The target is a putative WD40-like transcription factor from Rosa chinensis, possibly just one domain of it. The site lies on strands and adjoining loops, with a hydrophobic patch beside several charged side chains.

Target sequence: MKGLLSNSSSLTDGSKFITVSSDKKGLIFDGKTAEKIGELSSKDSHKGSIYALSWSPDGKQILTVSADKSAKVWDICEDGNGKVN

Starting antibody Fv: VH: EVQLQESGPSLVKPSQTLSLTCSVTGDSSIYYLYSWIRKFPGNKLEYMGYINFLGETYYHPSLKSRISITRDTSKNQYYLQLNSVTTEDTATYYCARSLMAYWGQGTSVTVSS VL: DIVLTQSPATLSVTPGDSVSLSCRASQSVGKYLHWYQQKSHESPRLLIKYARVLESGIPSRFSGSGSGTDFTLSINSVETEDFGMYFCQQYDDLPFTFGGGTKLEIK

Predicted structure:
């Protein structure tokens, strides 16, 4: 992926992927169609660039690691959106 | 709030090309899947295809030789082209997005001599 | 193609009744099943996504259940605005397909 996307991670079964853009938004997509299905909550956004992101194996959580020296665990809700644990 | 509206001819002759436009207002994000769906007389719905934020398309296999879905992101418009139509293409045509949560009003198209 | 079979084809009820509409898939679709309502002269309206998740703005009298091949849309205490067509739609495998619909009509 080129342009606005700076990092991505796919769920191991290929059903979903998450991207992080240069404006620190985390967007969650369907793996087959690449349709946006959710996003990480902007209320809890990192204060610096996200340089690592990973899915939990069951797809219910995402780990993000940021240049702001913090890490966050996001719970993926049934509506498709992520909220900080 | 996001609105989708289909436009195009209501009557098309057999063997001609059906061309429809979906205009998106309110929230014009390209990150959604934009789909075309048609509803035949008798209330049968058929998923025709999509275009995703990467510009990649999917087409229903029965339509693949005749269908084209394109877009102009600067105009927030999505286009359906269906070539070589027959009376069996008579239907109401919809565009939709966001897991098909938002639908246009639909446009009725009759294919008749 | 995954075939979705809805039953019953028509359901006649009095306002205030509680009802269940069935959708059966020809193969497992996991939780990737959505429910739509379509009233006369209107576009489809998404009610339930991912089998069980109520769409924003949809009254809580609607609920969905099931996974795999057997799915149910439930309406607790039907209101007069609920009459119309109901479609299930699978979102698991391309081409995405719709059920034939259930017509909910006043008795």
């Amino acid at each position: 992926m080129k342009g606005l996307l700076s990092n991505s991670s796919s769920l191991t079964d290929g059903s979903k992927f998450i991207t992080v853009s240069s404006d620190k938004k985390g967007l969650i997509f369907d793996g087959k169609t690449a349709e946006k299905i959710g996003e990480l909550s902007s209320k809890d956004s990192h204060k610096g660039s996200i340089y690592a992101l990973s899915w939990s194996p069951d797809g219910k959580q995402i780990l993000t690691v940021s240049a702001d020296k913090s890490a966050k665990v996001w719970d993926i809700c049934e509506d498709g959106n992520g909220k900080v644990n | 709030e996001v609105q989708l509206q289909e436009s195009g001819p209501s009557l098309v002759k057999p063997s001609q090309t059906l061309s429809l436009t979906c205009s998106v207002t309110g929230d014009s994000s390209i990150y959604y899947l934009y789909s075309w769906i048609r509803k035949f007389p008798g209330n049968k719905l058929e998923y025709m295809g999509y275009i995703n934020f990467l510009g990649e398309t999917y087409y229903h296999p029965s339509l693949k030789s005749r269908i084209s879905i394109t877009r102009d992101t600067s105009k927030n418009q999505y286009y359906l082209q269906l070539n070589s139509v027959t009376t069996e293409d008579t239907a109401t045509y919809y565009c939709a997005r966001s897991l098909m949560a938002y639908w246009g009003q639909g446009t009725s198209v009759t294919v008749s001599s | 193609d995954i075939v979705l079979t809805q039953s019953p084809a028509t359901l006649s009820v009095t306002p205030g009744d509680s009802v269940s509409l069935s959708c059966r898939a020809s193969q497992s679709v996991g939780k990737y099943l959505h429910w739509y309502q379509q009233k006369s002269h209107e576009s489809p309206r998404l009610l339930i996504k991912y089998a069980r998740v109520l769409e924003s703005g949809i009254p809580s009298r609607f609920s969905g259940s099931g996974s795999g091949t057997d799915f149910t849309l439930s309406i607790n205490s039907v209101e007069t605005e609920d009459f119309g067509m109901y479609f299930c739609q699978q979102y698991d495998d391309l081409p995405f397909t719709f059920g034939g619909g259930t017509k909910l009509e006043i008795k």

All structures here are models, so read every effect on binding as a prediction, not a measurement. Antibody residues are labelled VH or VL and numbered sequentially along each chain; unlabelled residues belong to the target.

## Mutant 1

The change is VL Tyr91→Leu, in CDR-L3, where the tyrosine lies against Glu35 and hydrogen-bonds to it. The mutant ranks worse than the start and has no reliable pose. Leucine cannot donate a hydrogen bond, so the carboxylate probably loses a partner.

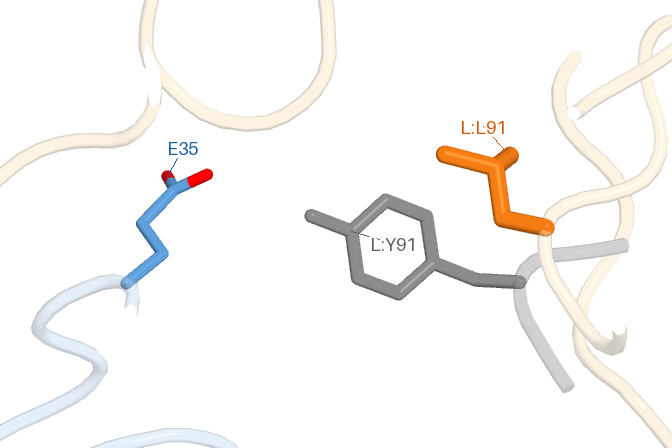
VL Tyr91→Leu beside Glu35, with the old side chain gray, the new one orange and the target blue. Throughout, dashed lines are the polar contacts of just the one model drawn; a bond that most other predictions lack is treated as absent in the text.

## Mutant 2

VL Lys49→Glu/Val53→Ala alters a framework lysine that grazes Asp79 and a CDR-L2 valine that rests on Glu78. Computed binding goes down, and the pose is uncertain. Charge repulsion near this acidic loop or lost packing could be responsible.

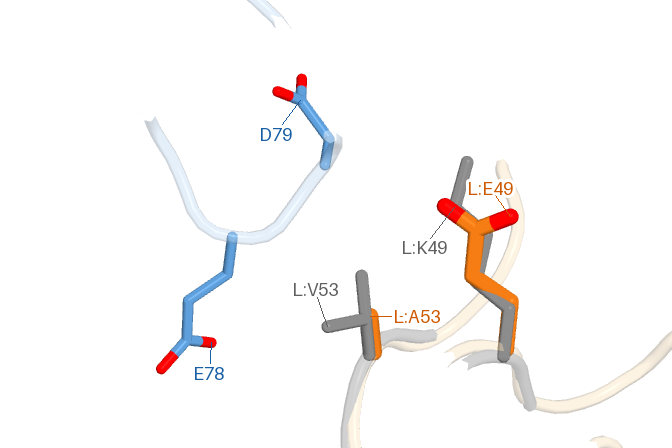
VL Lys49→Glu/Val53→Ala near Glu78 and Asp79, overlaid on the earlier pose.

## Mutant 3

In VH Tyr32→Arg/Tyr50→Ser, the first tyrosine (CDR-H1) contacts Lys36 and the second (CDR-H2) contacts Thr33. The pair is predicted to be damaging, with no dependable placement. Arginine may repel Lys36, and serine may be too small to cover Thr33.

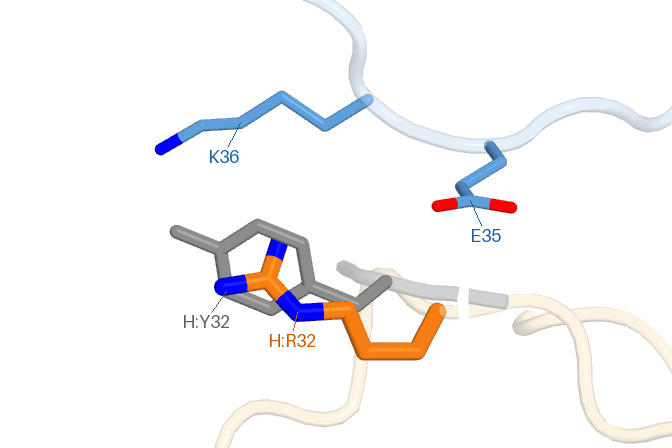
VH Tyr32→Arg with Glu35 and Lys36.

## Mutant 4

VH Phe53→Leu replaces a CDR-H2 ring that sits against Met1, Phe29 and Ala34. The modelled interaction gets weaker and the pose becomes doubtful. Leucine is hydrophobic too, but perhaps lacks the reach to cover this patch.

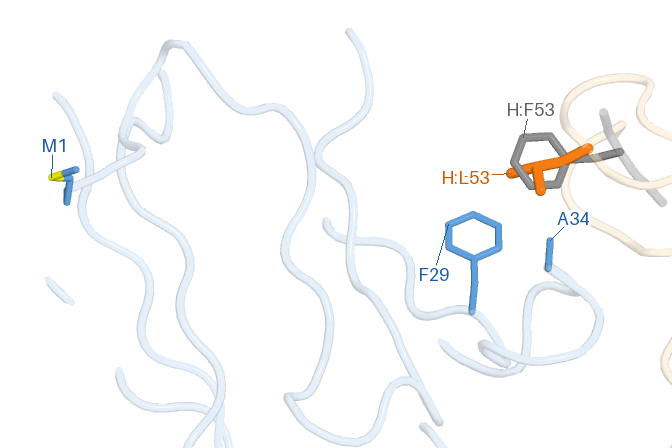
VH Phe53→Leu with Met1, Phe29 and Ala34.

## Mutant 5

VL Lys49→Gln removes the positive charge that brushes Asp79. This mutant is predicted to bind worse, and no trustworthy pose emerges. Attraction to the acidic loop may matter more than such a light contact suggests.

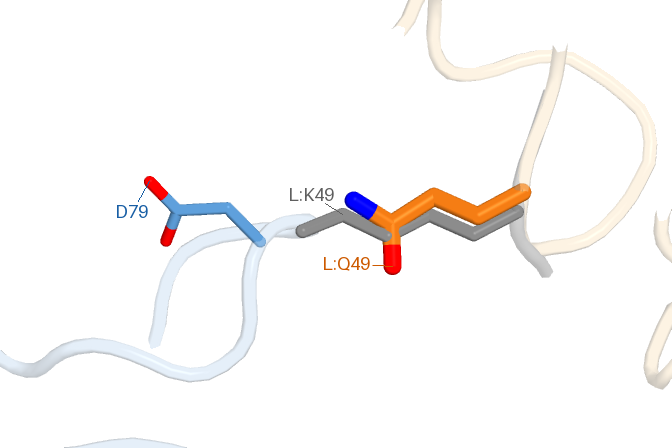
VL Lys49→Gln near Asp79.

## Mutant 6

VH Tyr31→Arg/Phe53→Pro replaces the ring on Met1, Phe29 and Ala34 along with a CDR-H1 tyrosine. That tyrosine contacts Leu27, Phe29 and Lys36, and shares a backbone hydrogen bond with the last. The mutant ranks worse, without a settled pose. Losing both rings plausibly uncovers the hydrophobic patch, so the start remains the best design so far.

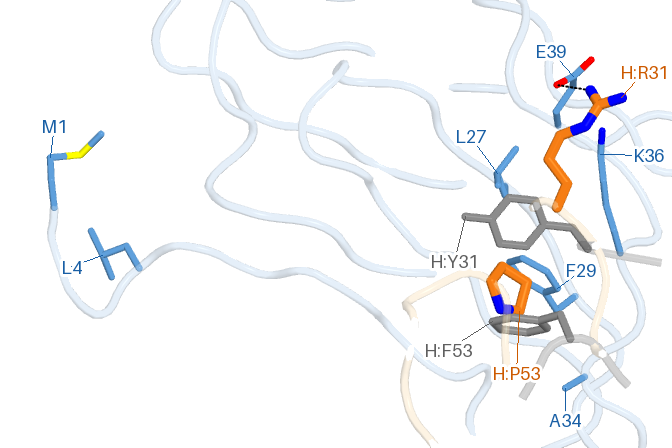
VH Tyr31→Arg/Phe53→Pro with Leu27, Phe29, Ala34 and Lys36.

## Mutant 7

VH Ser29→Asp/Leu99→Asn changes a CDR-H1 serine with no steady contact and a CDR-H3 leucine that leans on Glu35 and hydrogen-bonds to it through the backbone. Computed binding goes up, and both changes carry forward.

VH Asn99 keeps the backbone bond but not the packing, while VH Asp29 just reaches Lys2. VH Tyr31 trades its Lys36 contacts for a hydrogen bond to the Gly3 backbone, and VL Arg52 meets Glu78. Polar side chains may suit these charged surroundings, though neither change can be credited alone.

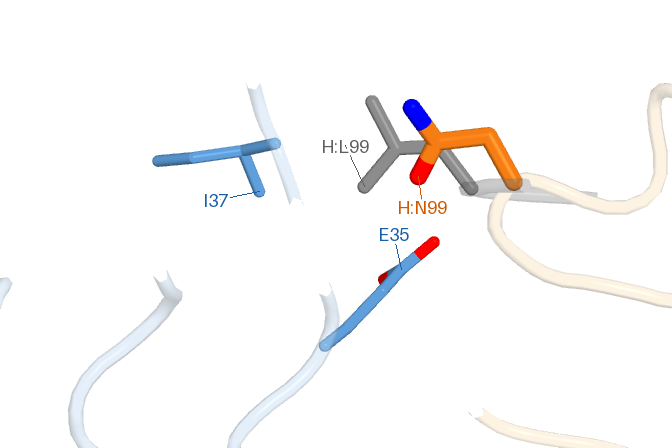
VH Leu99→Asn with Glu35 and Ile37.

## Mutant 8

VH Leu54→Arg/VL Tyr91→Lys replaces a CDR-H2 leucine that skims Ala34 and the tyrosine bonded to Glu35. The modelled interaction gets much stronger, making this the best design so far.

VL Lys91 forms a salt bridge with Glu35, while VH Arg54 only brushes Phe17 and Ala34. Unlike leucine at VL 91, lysine offers both hydrogen-bond donors and an opposite charge. That is the likelier explanation, but the changes are not tested separately.

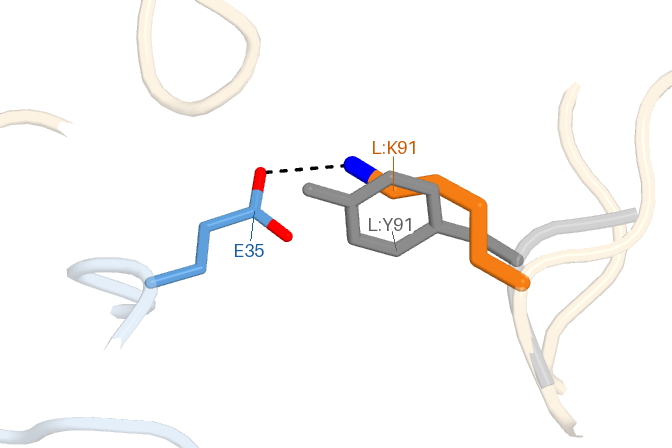
VL Tyr91→Lys beside Glu35.

## Mutant 9

VH Asp29→Met/Phe53→Tyr alters an aspartate now grazing Met1 and Lys2, and a ring now against Leu5, Phe17, Phe29 and Ala34. The mutant ranks far worse and cannot be placed reliably. A hydroxyl may fit poorly in the hydrophobic patch, or the lost negative charge may matter.

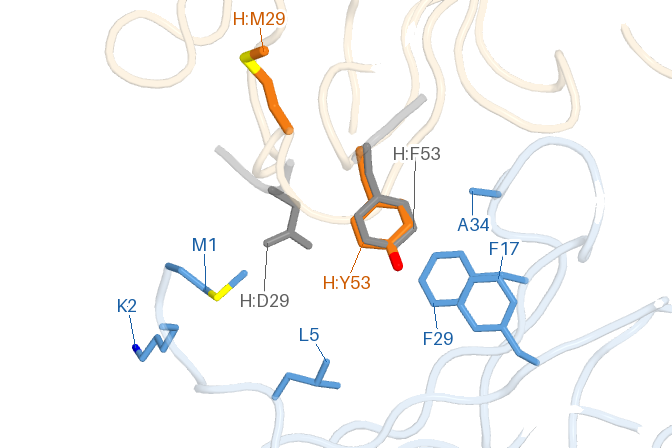
VH Asp29→Met/Phe53→Tyr with Met1, Lys2, Leu5, Phe17, Phe29 and Ala34.

## Mutant 10

VH Phe53→Met/Asn99→Gln replaces the same ring and the asparagine whose backbone bonds to Glu35. The pair is predicted to be tolerated, with about equal binding, and is not kept.

VH Met53 covers Phe17, Phe29 and Ala34, but both it and VH Tyr31 lose Leu5. VH Gln99 retains the backbone bond and adds packing with Glu35 and Ile37. Flexible methionine may stand in for the ring, or glutamine may offset a loss.

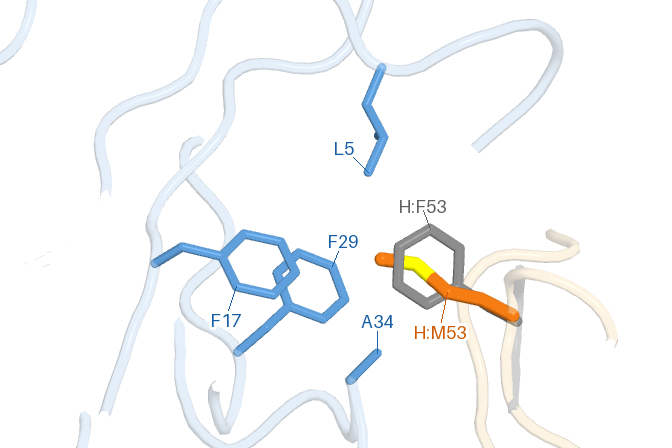
VH Phe53→Met with Leu5, Phe17, Phe29 and Ala34.

## Mutant 11

VH Phe53→Trp enlarges the ring that contacts Leu5, Phe17, Phe29 and Ala34. Computed binding goes down.

Tryptophan hydrogen-bonds to the Ala34 backbone but loses Phe17, and VH Asn52 stops packing against Ala34. Lys36 gains a salt bridge from VH Asp29 and contact with VH Tyr31, yet these do not compensate. The larger ring may disturb the fit around Ala34.

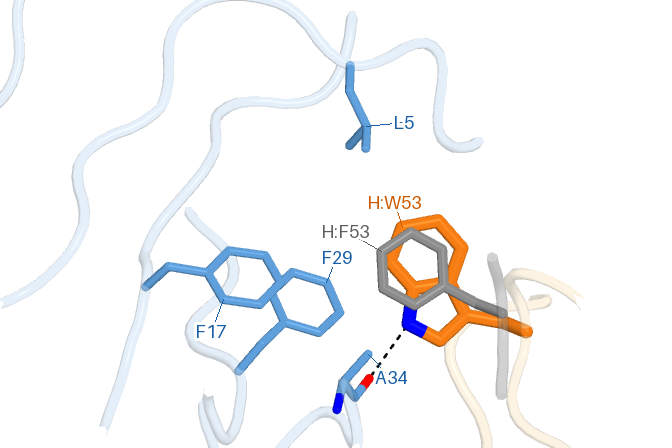
VH Phe53→Trp with Leu5, Phe17, Phe29 and Ala34.

## Mutant 12

VL Phe96→Tyr adds a hydroxyl to a CDR-L3 ring that now only skims Thr33. Predicted binding is essentially unchanged, and phenylalanine stays. The tyrosine brushes Thr33 and Glu35, probably too lightly to matter.

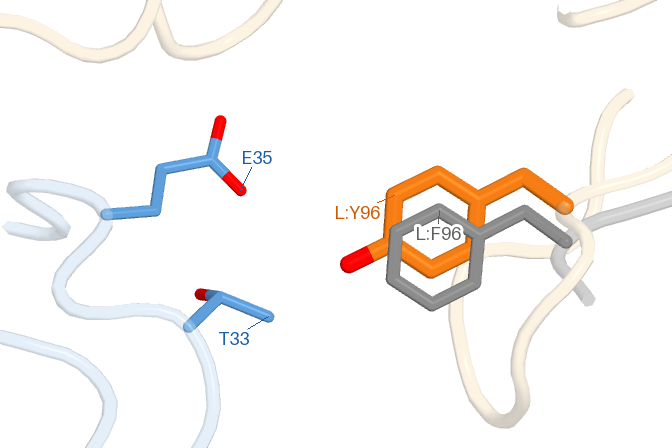
VL Phe96→Tyr near Thr33 and Glu35.

## Mutant 13

VH Asn52→Thr replaces a CDR-H2 residue that hydrogen-bonds to the Thr33 backbone and rests on Ala34. The change is predicted to be very damaging, and leaves the pose unclear. Threonine is polar, but its shorter, branched side chain probably cannot reproduce the amide's bond.

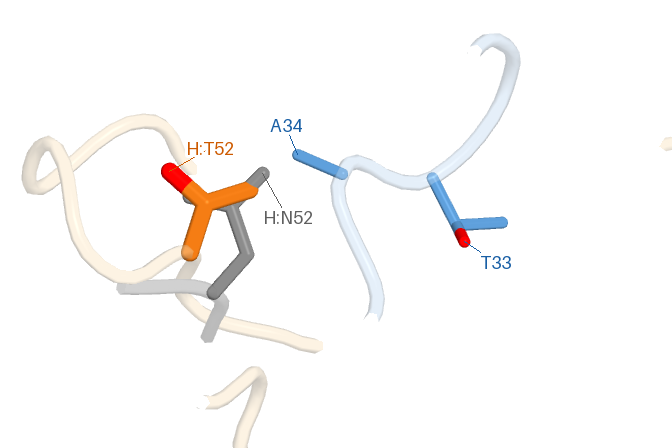
VH Asn52→Thr with Thr33 and Ala34.

## Mutant 14

VH Tyr50→Leu exchanges the ring against Thr33 for an aliphatic side chain. The modelled interaction gets much weaker. Leucine still contacts Thr33, so the contacts do not explain the loss. The ring may provide a better-shaped surface or support neighbouring loops.

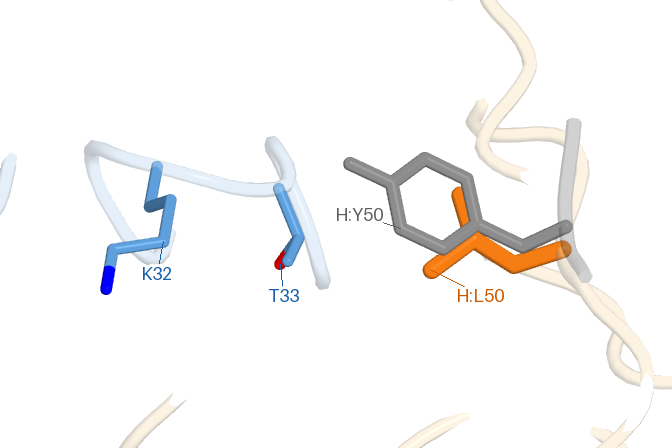
VH Tyr50→Leu with Lys32 and Thr33.

## Mutant 15

VH Tyr32→Gln replaces the ring lying against Lys36. This is predicted to be advantageous, and the mutant becomes the best design so far.

Glutamine hardly touches Lys36, which now forms a salt bridge with VH Asp29. VH Tyr31 leaves Gly3 and Leu5, contacts Ser21 and hydrogen-bonds to the Ser22 backbone. The benefit seems indirect: a smaller, neutral side chain may let CDR-H1 settle differently, without the positive charge that arginine brings.

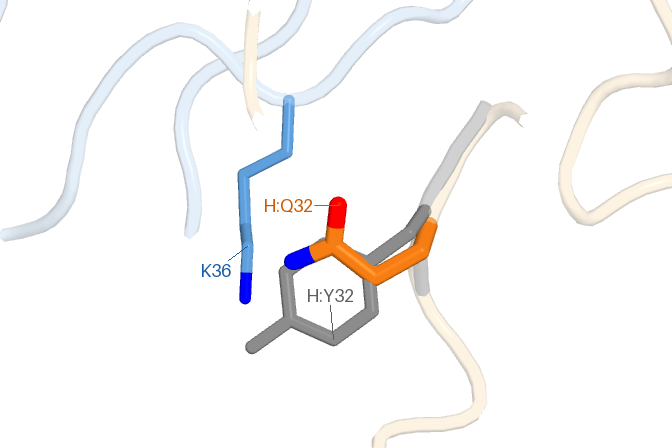
VH Tyr32→Gln beside Lys36.

## Mutant 16

VH Tyr31→Lys/Leu33→Gly makes two changes in CDR-H1. The tyrosine contacts Ser21, Leu27 and Phe29 and bonds to Ser22, while the leucine lies against Thr33 and Glu35. The mutant is predicted to bind far worse, with no credible pose. Both changes remove packing surface, and glycine may also loosen the loop.

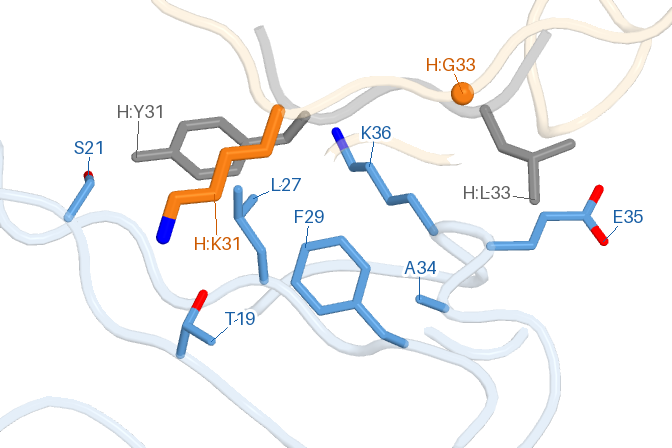
VH Tyr31→Lys/Leu33→Gly with Ser21, Leu27, Phe29, Glu35 and Lys36.

## Mutant 17

VH Tyr31→Gln alone replaces the ring that spans Ser21, Ser22, Leu27 and Phe29. It ranks worse. Glutamine keeps Leu27 and Phe29 but loses both serines, suggesting that this position benefits from a broad ring with a hydrogen-bonding tip.

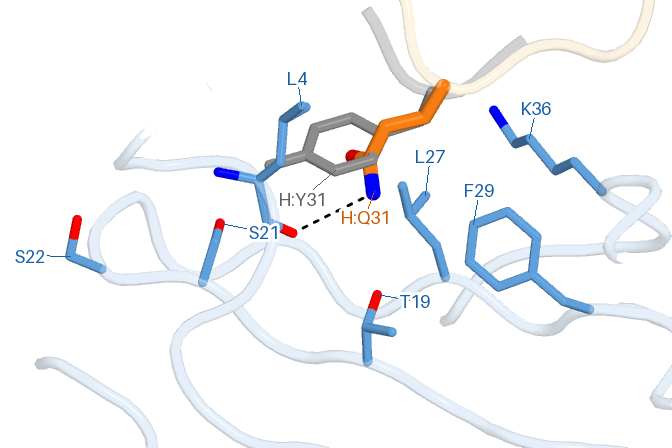
VH Tyr31→Gln with Ser21, Ser22, Leu27 and Phe29.

## Mutant 18

VH Asn52→Ile/VL Leu94→Ile changes the asparagine at Thr33 and Ala34 and a CDR-L3 leucine against Lys32. Computed binding falls sharply, and the pose is unreliable. Isoleucine's side chain cannot hydrogen-bond to Thr33, which fits the threonine result, though the VL change may contribute.

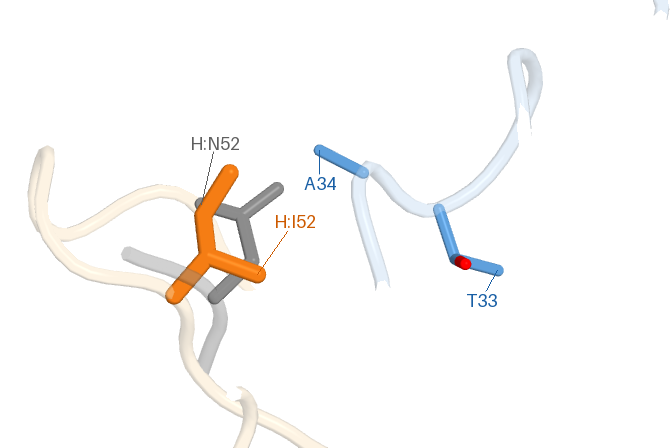
VH Asn52→Ile with Thr33 and Ala34, overlaid on the earlier pose.

## What the target wants

The best design overall is mutant 15, carrying VH Ser29→Asp/Tyr32→Gln/Leu54→Arg/Leu99→Asn/VL Tyr91→Lys. It ranks far better than the start, and its interface is modelled with confidence.

Final sequence: VH: EVQLQESGPSLVKPSQTLSLTCSVTGDSDIYQLYSWIRKFPGNKLEYMGYINFRGETYYHPSLKSRISITRDTSKNQYYLQLNSVTTEDTATYYCARSNMAYWGQGTSVTVSS VL: DIVLTQSPATLSVTPGDSVSLSCRASQSVGKYLHWYQQKSHESPRLLIKYARVLESGIPSRFSGSGSGTDFTLSINSVETEDFGMYFCQQKDDLPFTFGGGTKLEIK

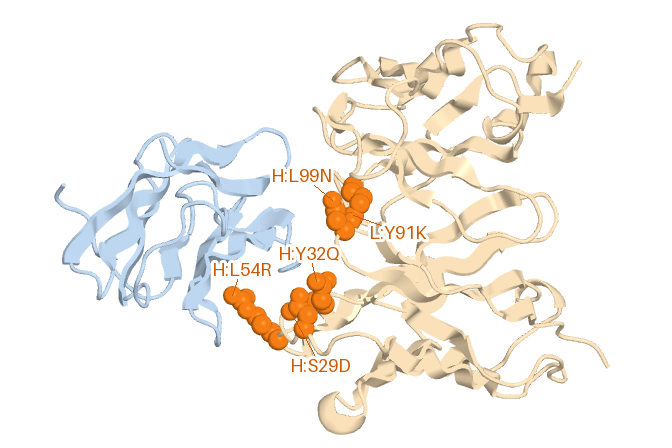
The final complex, with the target pale blue, the antibody pale orange and side chains that differ from the start as orange spheres.

The predictions favor a close fit along the target loop from Lys32 to Lys36. VH Asn52 supplies an amide for the Thr33 backbone, VH Tyr50 and VH Leu33 pack against Thr33, and the backbone of VH 99 bonds to Glu35. Next door, the hydrophobic patch around Phe29 suits tyrosine at VH 31 and phenylalanine at VH 53, where methionine is tolerated alongside VH Gln99.

They also favor matching the target's charges. In the final model VL Lys91 pairs with Glu35, VH Asp29 with Lys36, VL Asp93 with Lys32 and VL Arg52 with Glu78, although the last two antibody positions are never varied. Glutamine is preferred to tyrosine at VH 32.

The predictions argue against leucine at VL 91 or VH 50, leucine or tryptophan at VH 53, removing the charge of VL Lys49, and giving up either the ring of VH Tyr31 or the amide of VH Asn52.